The target is a response regulatory domain-containing protein from Bacteria candidate phyla.

Target sequence: MKHILLVDDEPELLQMLSSHFADRYTIDTATSSAAAVARFIQRRPDVVFLDVNMPGTSGVHVLKLFQEADPRVPVIMVTANSEIRIADECLKSGAFGWVPKPPRLVYMDHMAAMAMDQRRK

Starting binder sequence: MTEHEAYKELVMIVQQQRNGEISYEEAKKKFDELLERVKRENPAIAEDFEIHYKANKRMIKILHQ

The two are predicted to dock like this:
Amino acid sequence: MKHILLVDDEPELLQMLSSHFADRYTIDTATSSAAAVARFIQRRPDVVFLDVNMPGTSGVHVLKLFQEADPRVPVIMVTANSEIRIADECLKSGAFGWVPKPPRLVYMDHMAAMAMDQRRK
Amino acid sequence: MTEHEAYKELVMIVQQQRNGEISYEEAKKKFDELLERVKRENPAIAEDFEIHYKANKRMIKILHQ
Repeated sequence: MKHILLVDDEPELLQMLSSHFADRYTIDTATSSAAAVARFIQRRPDVVFLDVNMPGTSGVHVLKLFQEADPRVPVIMVTANSEIRIADECLKSGAFGWVPKPPRLVYMDHMAAMAMDQRRK
Repeated sequence: MTEHEAYKELVMIVQQQRNGEISYEEAKKKFDELLERVKRENPAIAEDFEIHYKANKRMIKILHQ
């Protein structure tokens, strides 16, 4: 069963996303950058959904830490902001893609599947 | 067109462009045609779908550059 890491500072959102994915994937969650990095190292995910804006750190910074640890793991940014500069920075920094907030669950399903498929090819 | 079908097609266009199966210009045309179809056939999802449509058009623009 493939493994997803969900990183967001909103516990209620993480609970909803975990419930959505749990019948098809194993799920780890993190509400801080430190927890996110620790979980990534402890059990390498097949895909990461990473919030851009968490208190105390930039999600773009966490993206770069994940890439240093394993650049083969696709990271999909989740952002409340669809502005050009944020999208540009994420993609130029090596993010696989991004999901605008509020996220559509069906869109996240297809993004995860595409990211996992691209990694194996 | 169901919500599932619409979002599947949206992501598939990005995948096709990233894999070199279709050109950047063809991907743009497919995105525009898809949005028009969603607005016509499933207006209930059109507002949120358009947000994702814009995100994906921006994504392929950056990947094309």

Every structure and every effect on binding described here comes from computation, not from experiment.

The first mutant, p.Glu3Arg+p.Arg18Gln, comes out far behind the starting design in the prediction. In the binder's first helix, Glu3 forms a salt bridge with target Arg104 and rests against target Val106, while Arg18 lies on target Phe96 and hydrogen-bonds to its backbone. The mutant cannot be placed reliably on the target, so its contacts are unknown. Charge repulsion at position 3 and a shorter reach at position 18 are both plausible causes. The starting design remains the reference.

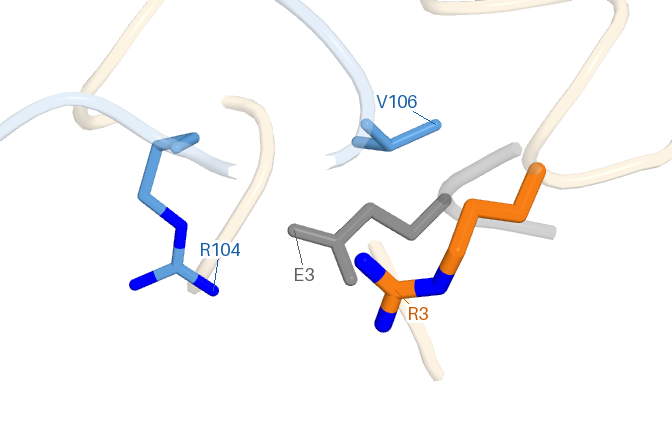
The p.Glu3Arg site beside target Arg104 and Val106, with the old side chain in gray, the new one in orange and target residues in blue. In every panel, a dashed line is a polar contact in that particular model; the discussion ignores those that don't recur across predictions.

With p.Ala55Val, predicted binding is improved. Ala55, in the binder's third helix, sits against target Trp98 and Pro100, and valine keeps the same partners. Its extra methyl groups probably fill the space beside these rings more fully, outweighing a lost contact between binder Val11 and target Met111. This mutant becomes the reference.

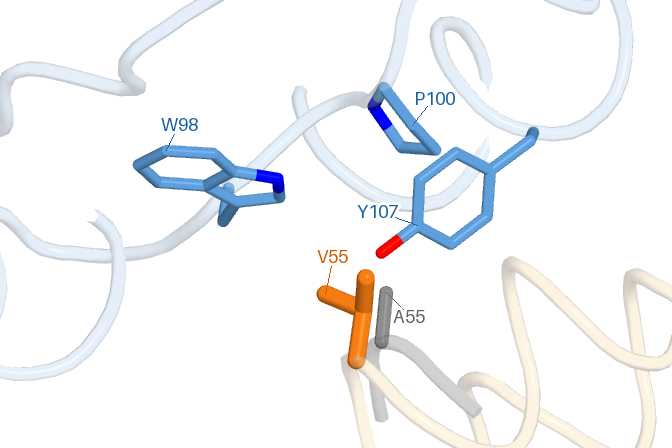
The p.Ala55Val mutation with target Trp98, Pro100 and Tyr107.

The p.Leu10Phe mutant is predicted to bind much worse. Leu10, in the first helix, only grazes target Tyr107, whereas phenylalanine settles against it, and binder His4 and Tyr7 gain contacts too. These gains do not explain the result, though the rigid ring may fit poorly within the binder itself. Leucine stays.

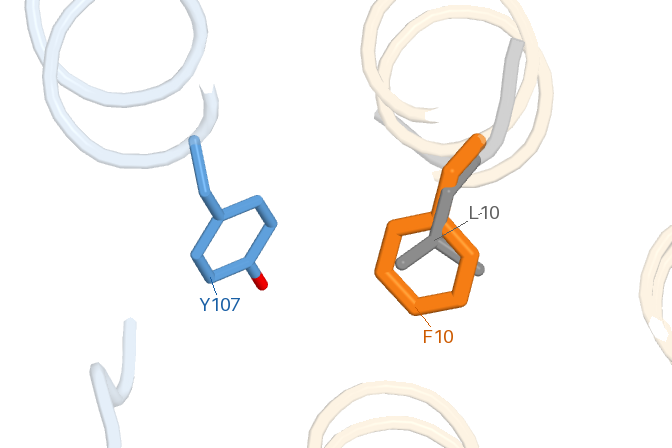
The p.Leu10Phe mutation next to target Tyr107.

Predicted affinity is far lower for p.Arg18Leu+p.Ile51Met. In the reference, binder Arg18 hydrogen-bonds to the backbone of target Phe96, and Ile51, in the third helix, leans on target Pro100. No dependable bound arrangement emerges for the mutant. Leucine's side chain cannot donate a hydrogen bond, and methionine is more flexible than isoleucine, but their effects cannot be separated. Neither is kept.

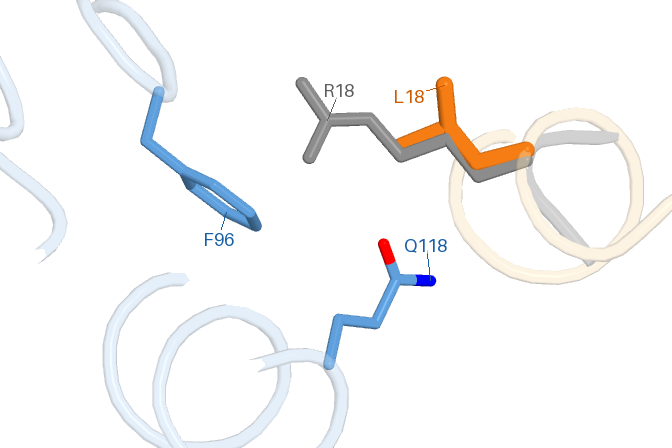
The p.Arg18Leu site near target Phe96 and Gln118, with the mutant laid onto the earlier design's pose.

The single mutation p.Arg18Met is strongly disfavored by the calculation. Methionine preserves the nonpolar contact with target Phe96 but loses the hydrogen bond to its backbone, and a new contact between binder Met59 and target Trp98 does not compensate. The position appears to need both arginine's length and its hydrogen-bonding tip, which would also fit the glutamine and leucine mutants. Arg18 is retained.

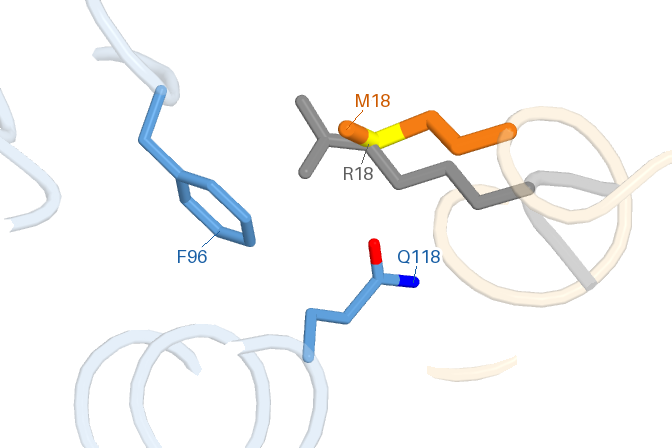
The p.Arg18Met mutation with target Phe96 and Gln118.

The p.Ala46Leu mutant comes out ahead in the prediction. Neither side chain at this third-helix position makes lasting contact with the target, yet the first helix's contacts shift. Binder His4 gains a backbone hydrogen bond with target His110, Val11 regains target Met111, and Met12 meets target Met114. Meanwhile, binder Val14 leaves target Met114, and Gln15 loses its hydrogen bond to target Asp117. Leucine may act indirectly, by altering how the binder's helices sit together. It joins Val55 in the reference.

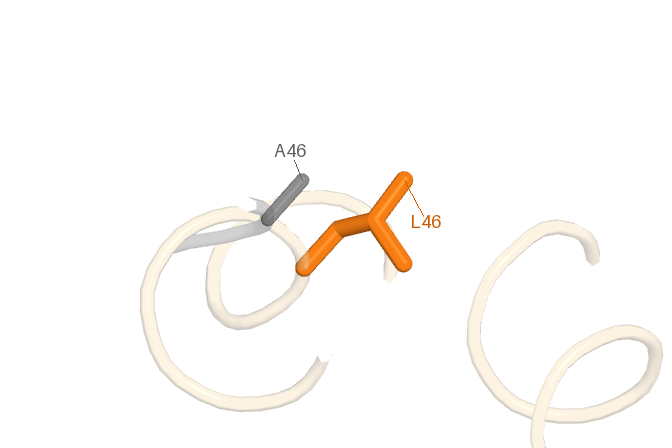
The p.Ala46Leu mutation, with no target residue near enough to be drawn.

For p.Tyr7Phe+p.Lys8Met, predicted binding is reduced. Both first-helix positions keep their partners: residue 7 lies against target Val106 and Tyr107, and residue 8 against target His110. The contacts therefore offer no explanation, although removing a hydroxyl and a charge may be unhelpful if these sites are partly exposed to water. The pair is dropped.

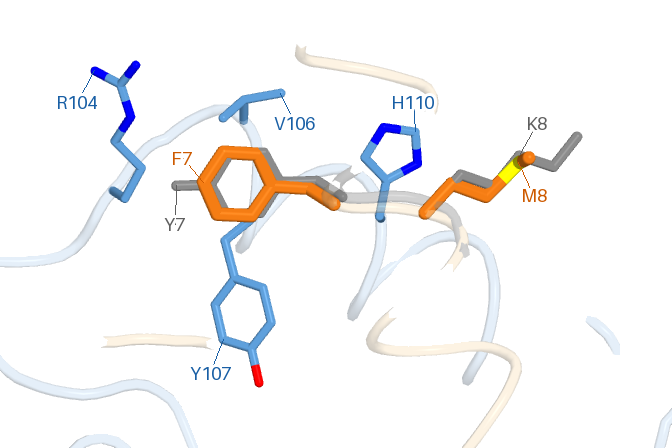
The p.Tyr7Phe+p.Lys8Met mutations with target Arg104, Val106, Tyr107 and His110.

The calculation favors p.Met12Lys+p.Val14Thr. In the first helix, Met12 rests on target Met114, which lysine only brushes, and neither valine nor threonine at position 14 consistently reaches the target. Elsewhere, binder Gln15 gains a hydrogen bond to target Gln118, and binder Leu63 comes against target Leu91. The more polar pair may let the binder seat itself better, but neither mutation can be credited alone. Both enter the reference.

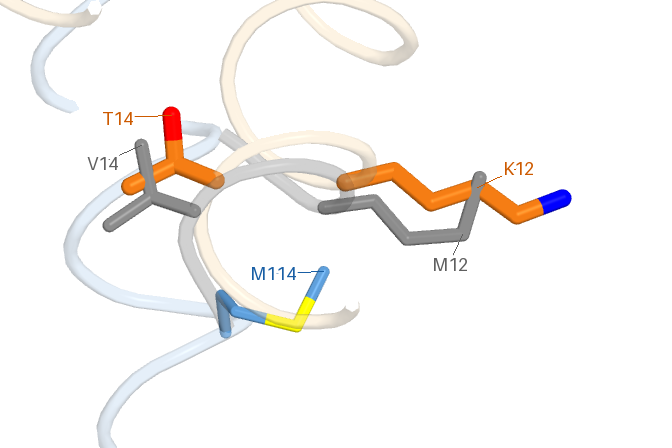
The p.Met12Lys+p.Val14Thr mutations near target Met114.

The p.Lys12Arg+p.Leu63Ile mutant is predicted to bind worse. Arginine, like lysine, merely skims target Met114. Near the end of the third helix, however, the contact between Leu63 and target Leu91 disappears with isoleucine. Branching closer to the backbone may leave this side chain the wrong shape to reach, though a contribution from Arg12 cannot be excluded. The reference stands.

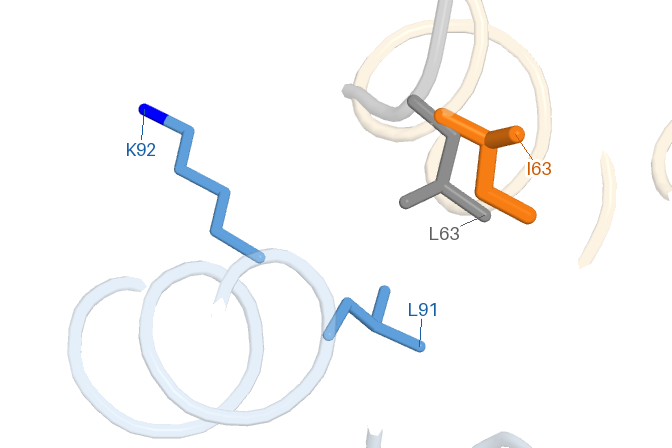
The p.Leu63Ile site beside target Leu91 and Lys92.

With p.Lys12Arg+p.Ile62Lys, predicted affinity is much lower. Binder residue 12 loses even its faint contact with target Met114. Ile62, in the third helix, lies against target Asp88 and Lys92; lysine instead lies against target Asp88 and Leu91, bringing its positive charge close to that of target Lys92. Repulsion is a likely cause, though the mutation is not tested alone. A new hydrogen bond from binder Asn19 to target Gln118 does not offset the loss, and both mutations are discarded.

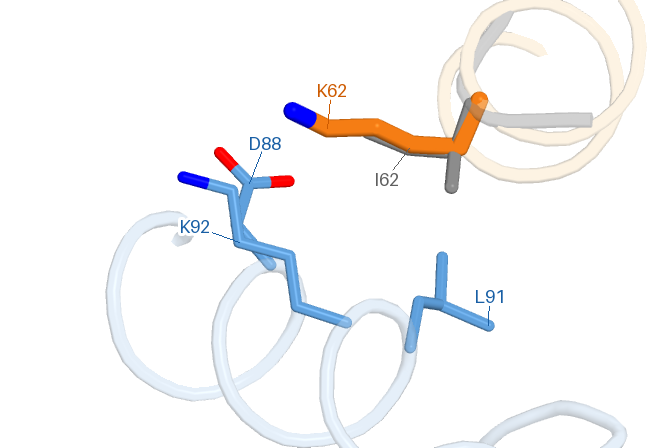
The p.Ile62Lys site with target Asp88, Leu91 and Lys92, the old binder laid onto the new pose.

The p.Arg58Phe mutant falls far behind in the prediction. From the third helix, Arg58 rests on target Ile84 and forms a salt bridge with target Asp88. Phenylalanine touches target Ile84 and Ala87 but leaves the acid without this partner. Binder Gln15, Arg18 and Leu63 also lose interactions with target Phe96, Ala95 and Leu91, respectively. Nonpolar contact seems a poor substitute for the charge pair, and Arg58 stays.

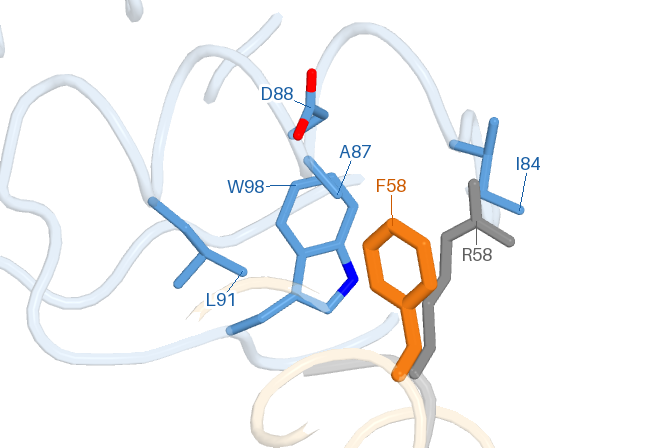
The p.Arg58Phe mutation with target Ile84, Ala87, Asp88, Leu91 and Trp98.

Predicted binding is sharply reduced by p.Val11Phe. Val11, midway along the first helix, nestles among target Tyr107, His110, Met111 and Met114. Phenylalanine has the same neighbors, but binder Arg18 loses its hydrogen bond to the backbone of target Ala95. The ring may overfill a site suited to valine and nudge the helix outward. It is not adopted.

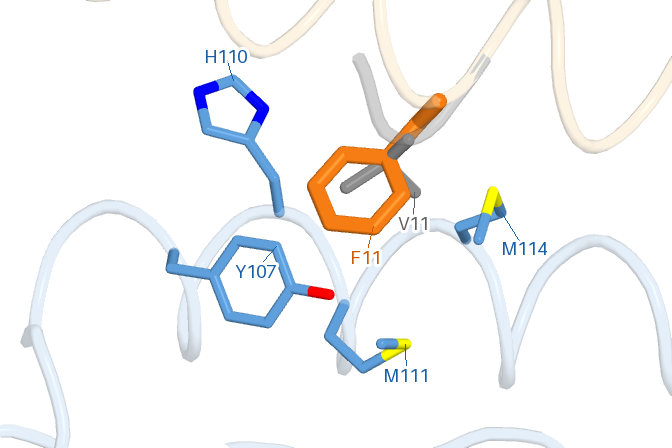
The p.Val11Phe mutation among target Tyr107, His110, Met111 and Met114.

The p.Glu3Asp mutant is disfavored by the calculation. Aspartate keeps the salt bridge with target Arg104 but, being one methylene shorter, no longer touches target Val106. Binder Tyr7 gains contact with target Arg104, without making up the difference. Glutamate apparently contributes reach as well as charge, and it is retained.

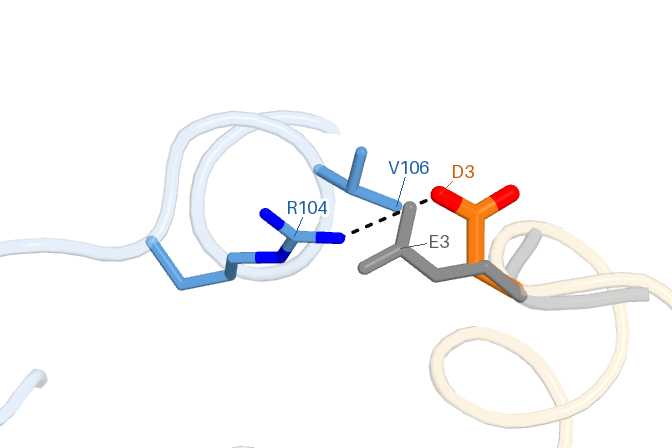
The p.Glu3Asp mutation with target Arg104 and Val106.

The combination p.Val55Ala+p.Met59Ile is predicted to bind far worse. Back at alanine, binder residue 55 keeps target Trp98 but loses Pro100. One helical turn along, Met59 spans target Leu91, Gly97 and Trp98, whereas isoleucine misses Gly97. The hydrogen bond from binder Gln15 to target Gln118 also disappears. Both mutations plausibly loosen the fit around the target's Trp98 strand, and neither is carried forward.

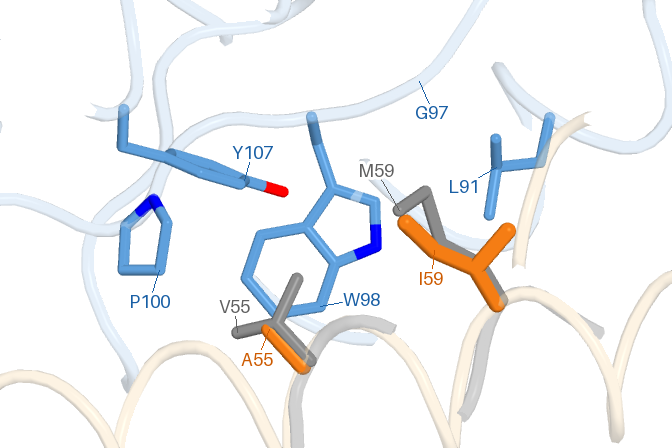
The p.Val55Ala+p.Met59Ile mutations with target Leu91, Gly97, Trp98, Pro100 and Tyr107.

For p.Val55Ile, predicted affinity is lower. Isoleucine contacts target Trp98 and Pro100 just as valine does, and binder Asn19 gains a hydrogen bond to target Gln118, so the contacts alone do not account for the decline. Together with the alanine results, it suggests a narrow size preference: alanine underfills the site and isoleucine crowds it. Val55 remains.

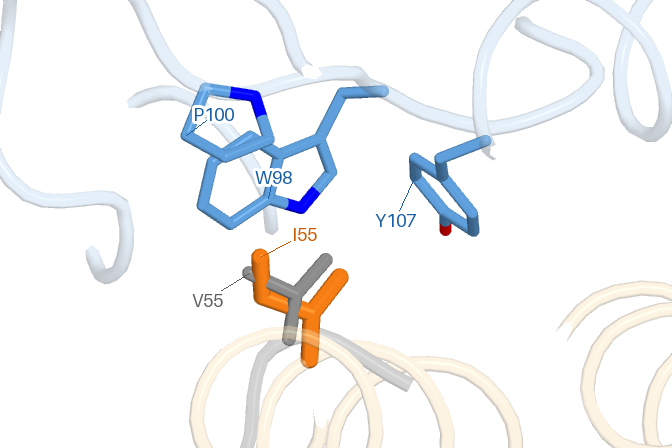
The p.Val55Ile mutation with target Trp98, Pro100 and Tyr107.

On its own, p.Met59Ile comes out far behind in the prediction. This time isoleucine keeps target Leu91 and Gly97 but misses Trp98, while binder Arg18 loses its hydrogen bond to target Ala95 and binder Leu63 leaves target Leu91. In both Ile59 mutants, the branched side chain covers only part of methionine's footprint, suggesting that a long, flexible chain is needed. Met59 is kept.

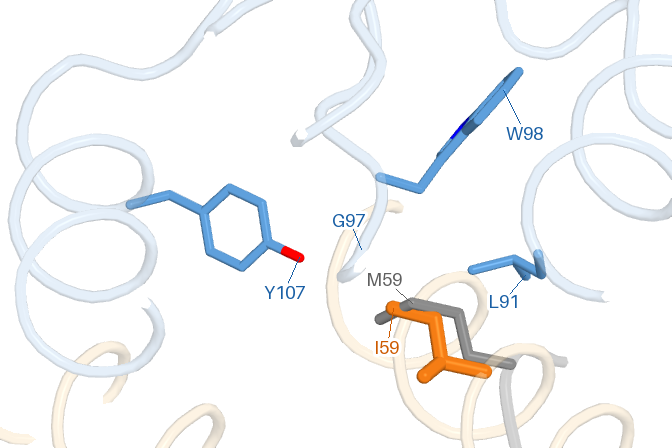
The p.Met59Ile mutation with target Leu91, Gly97, Trp98 and Tyr107.

The best design overall carries p.Met12Lys+p.Val14Thr+p.Ala46Leu+p.Ala55Val. It is predicted to bind far better than the starting design, and its interface is modelled with confidence.

Final binder sequence: MTEHEAYKELVKITQQQRNGEISYEEAKKKFDELLERVKRENPAILEDFEIHYKVNKRMIKILHQ

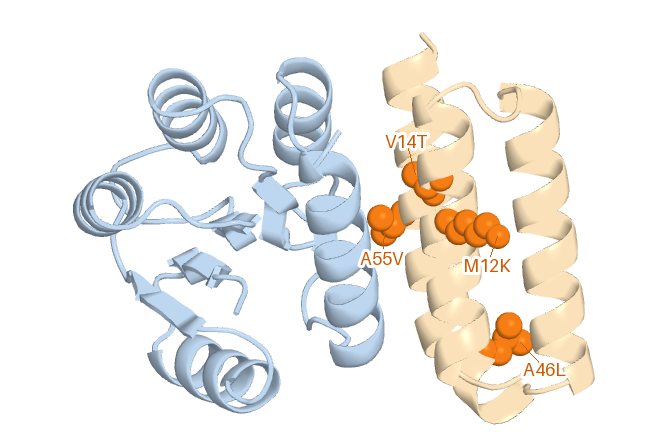
The whole final complex, with the target in pale blue, the binder in pale orange and side chains that differ from the start as orange spheres.

Against this target, the predictions favor a closely fitted nonpolar center bordered by polar anchors. The binder's first helix needs a compact residue, Val11, among target Tyr107, His110, Met111 and Met114. Its third helix does best with Val55 against target Trp98 and Pro100, and with flexible Met59 across target Leu91, Gly97 and Trp98. Around these, binder Glu3 pairs with target Arg104, Arg58 pairs with target Asp88, and Arg18 hydrogen-bonds to the backbone of target Ala95 and Phe96. Binder Asp48, His52 and Asn56 also engage target Arg104 or Tyr107, though alternatives are untested. Away from the center, the calculation favors Leu46 and the polar pair Lys12 and Thr14.

The predictions argue against phenylalanine at binder positions 10, 11 and 58, isoleucine at 55 and 59, a shorter acid at 3, and loss of the hydrogen-bonding tip at 18. Less certainly, they discourage isoleucine at binder position 63 and a positive charge at 62, beside target Lys92.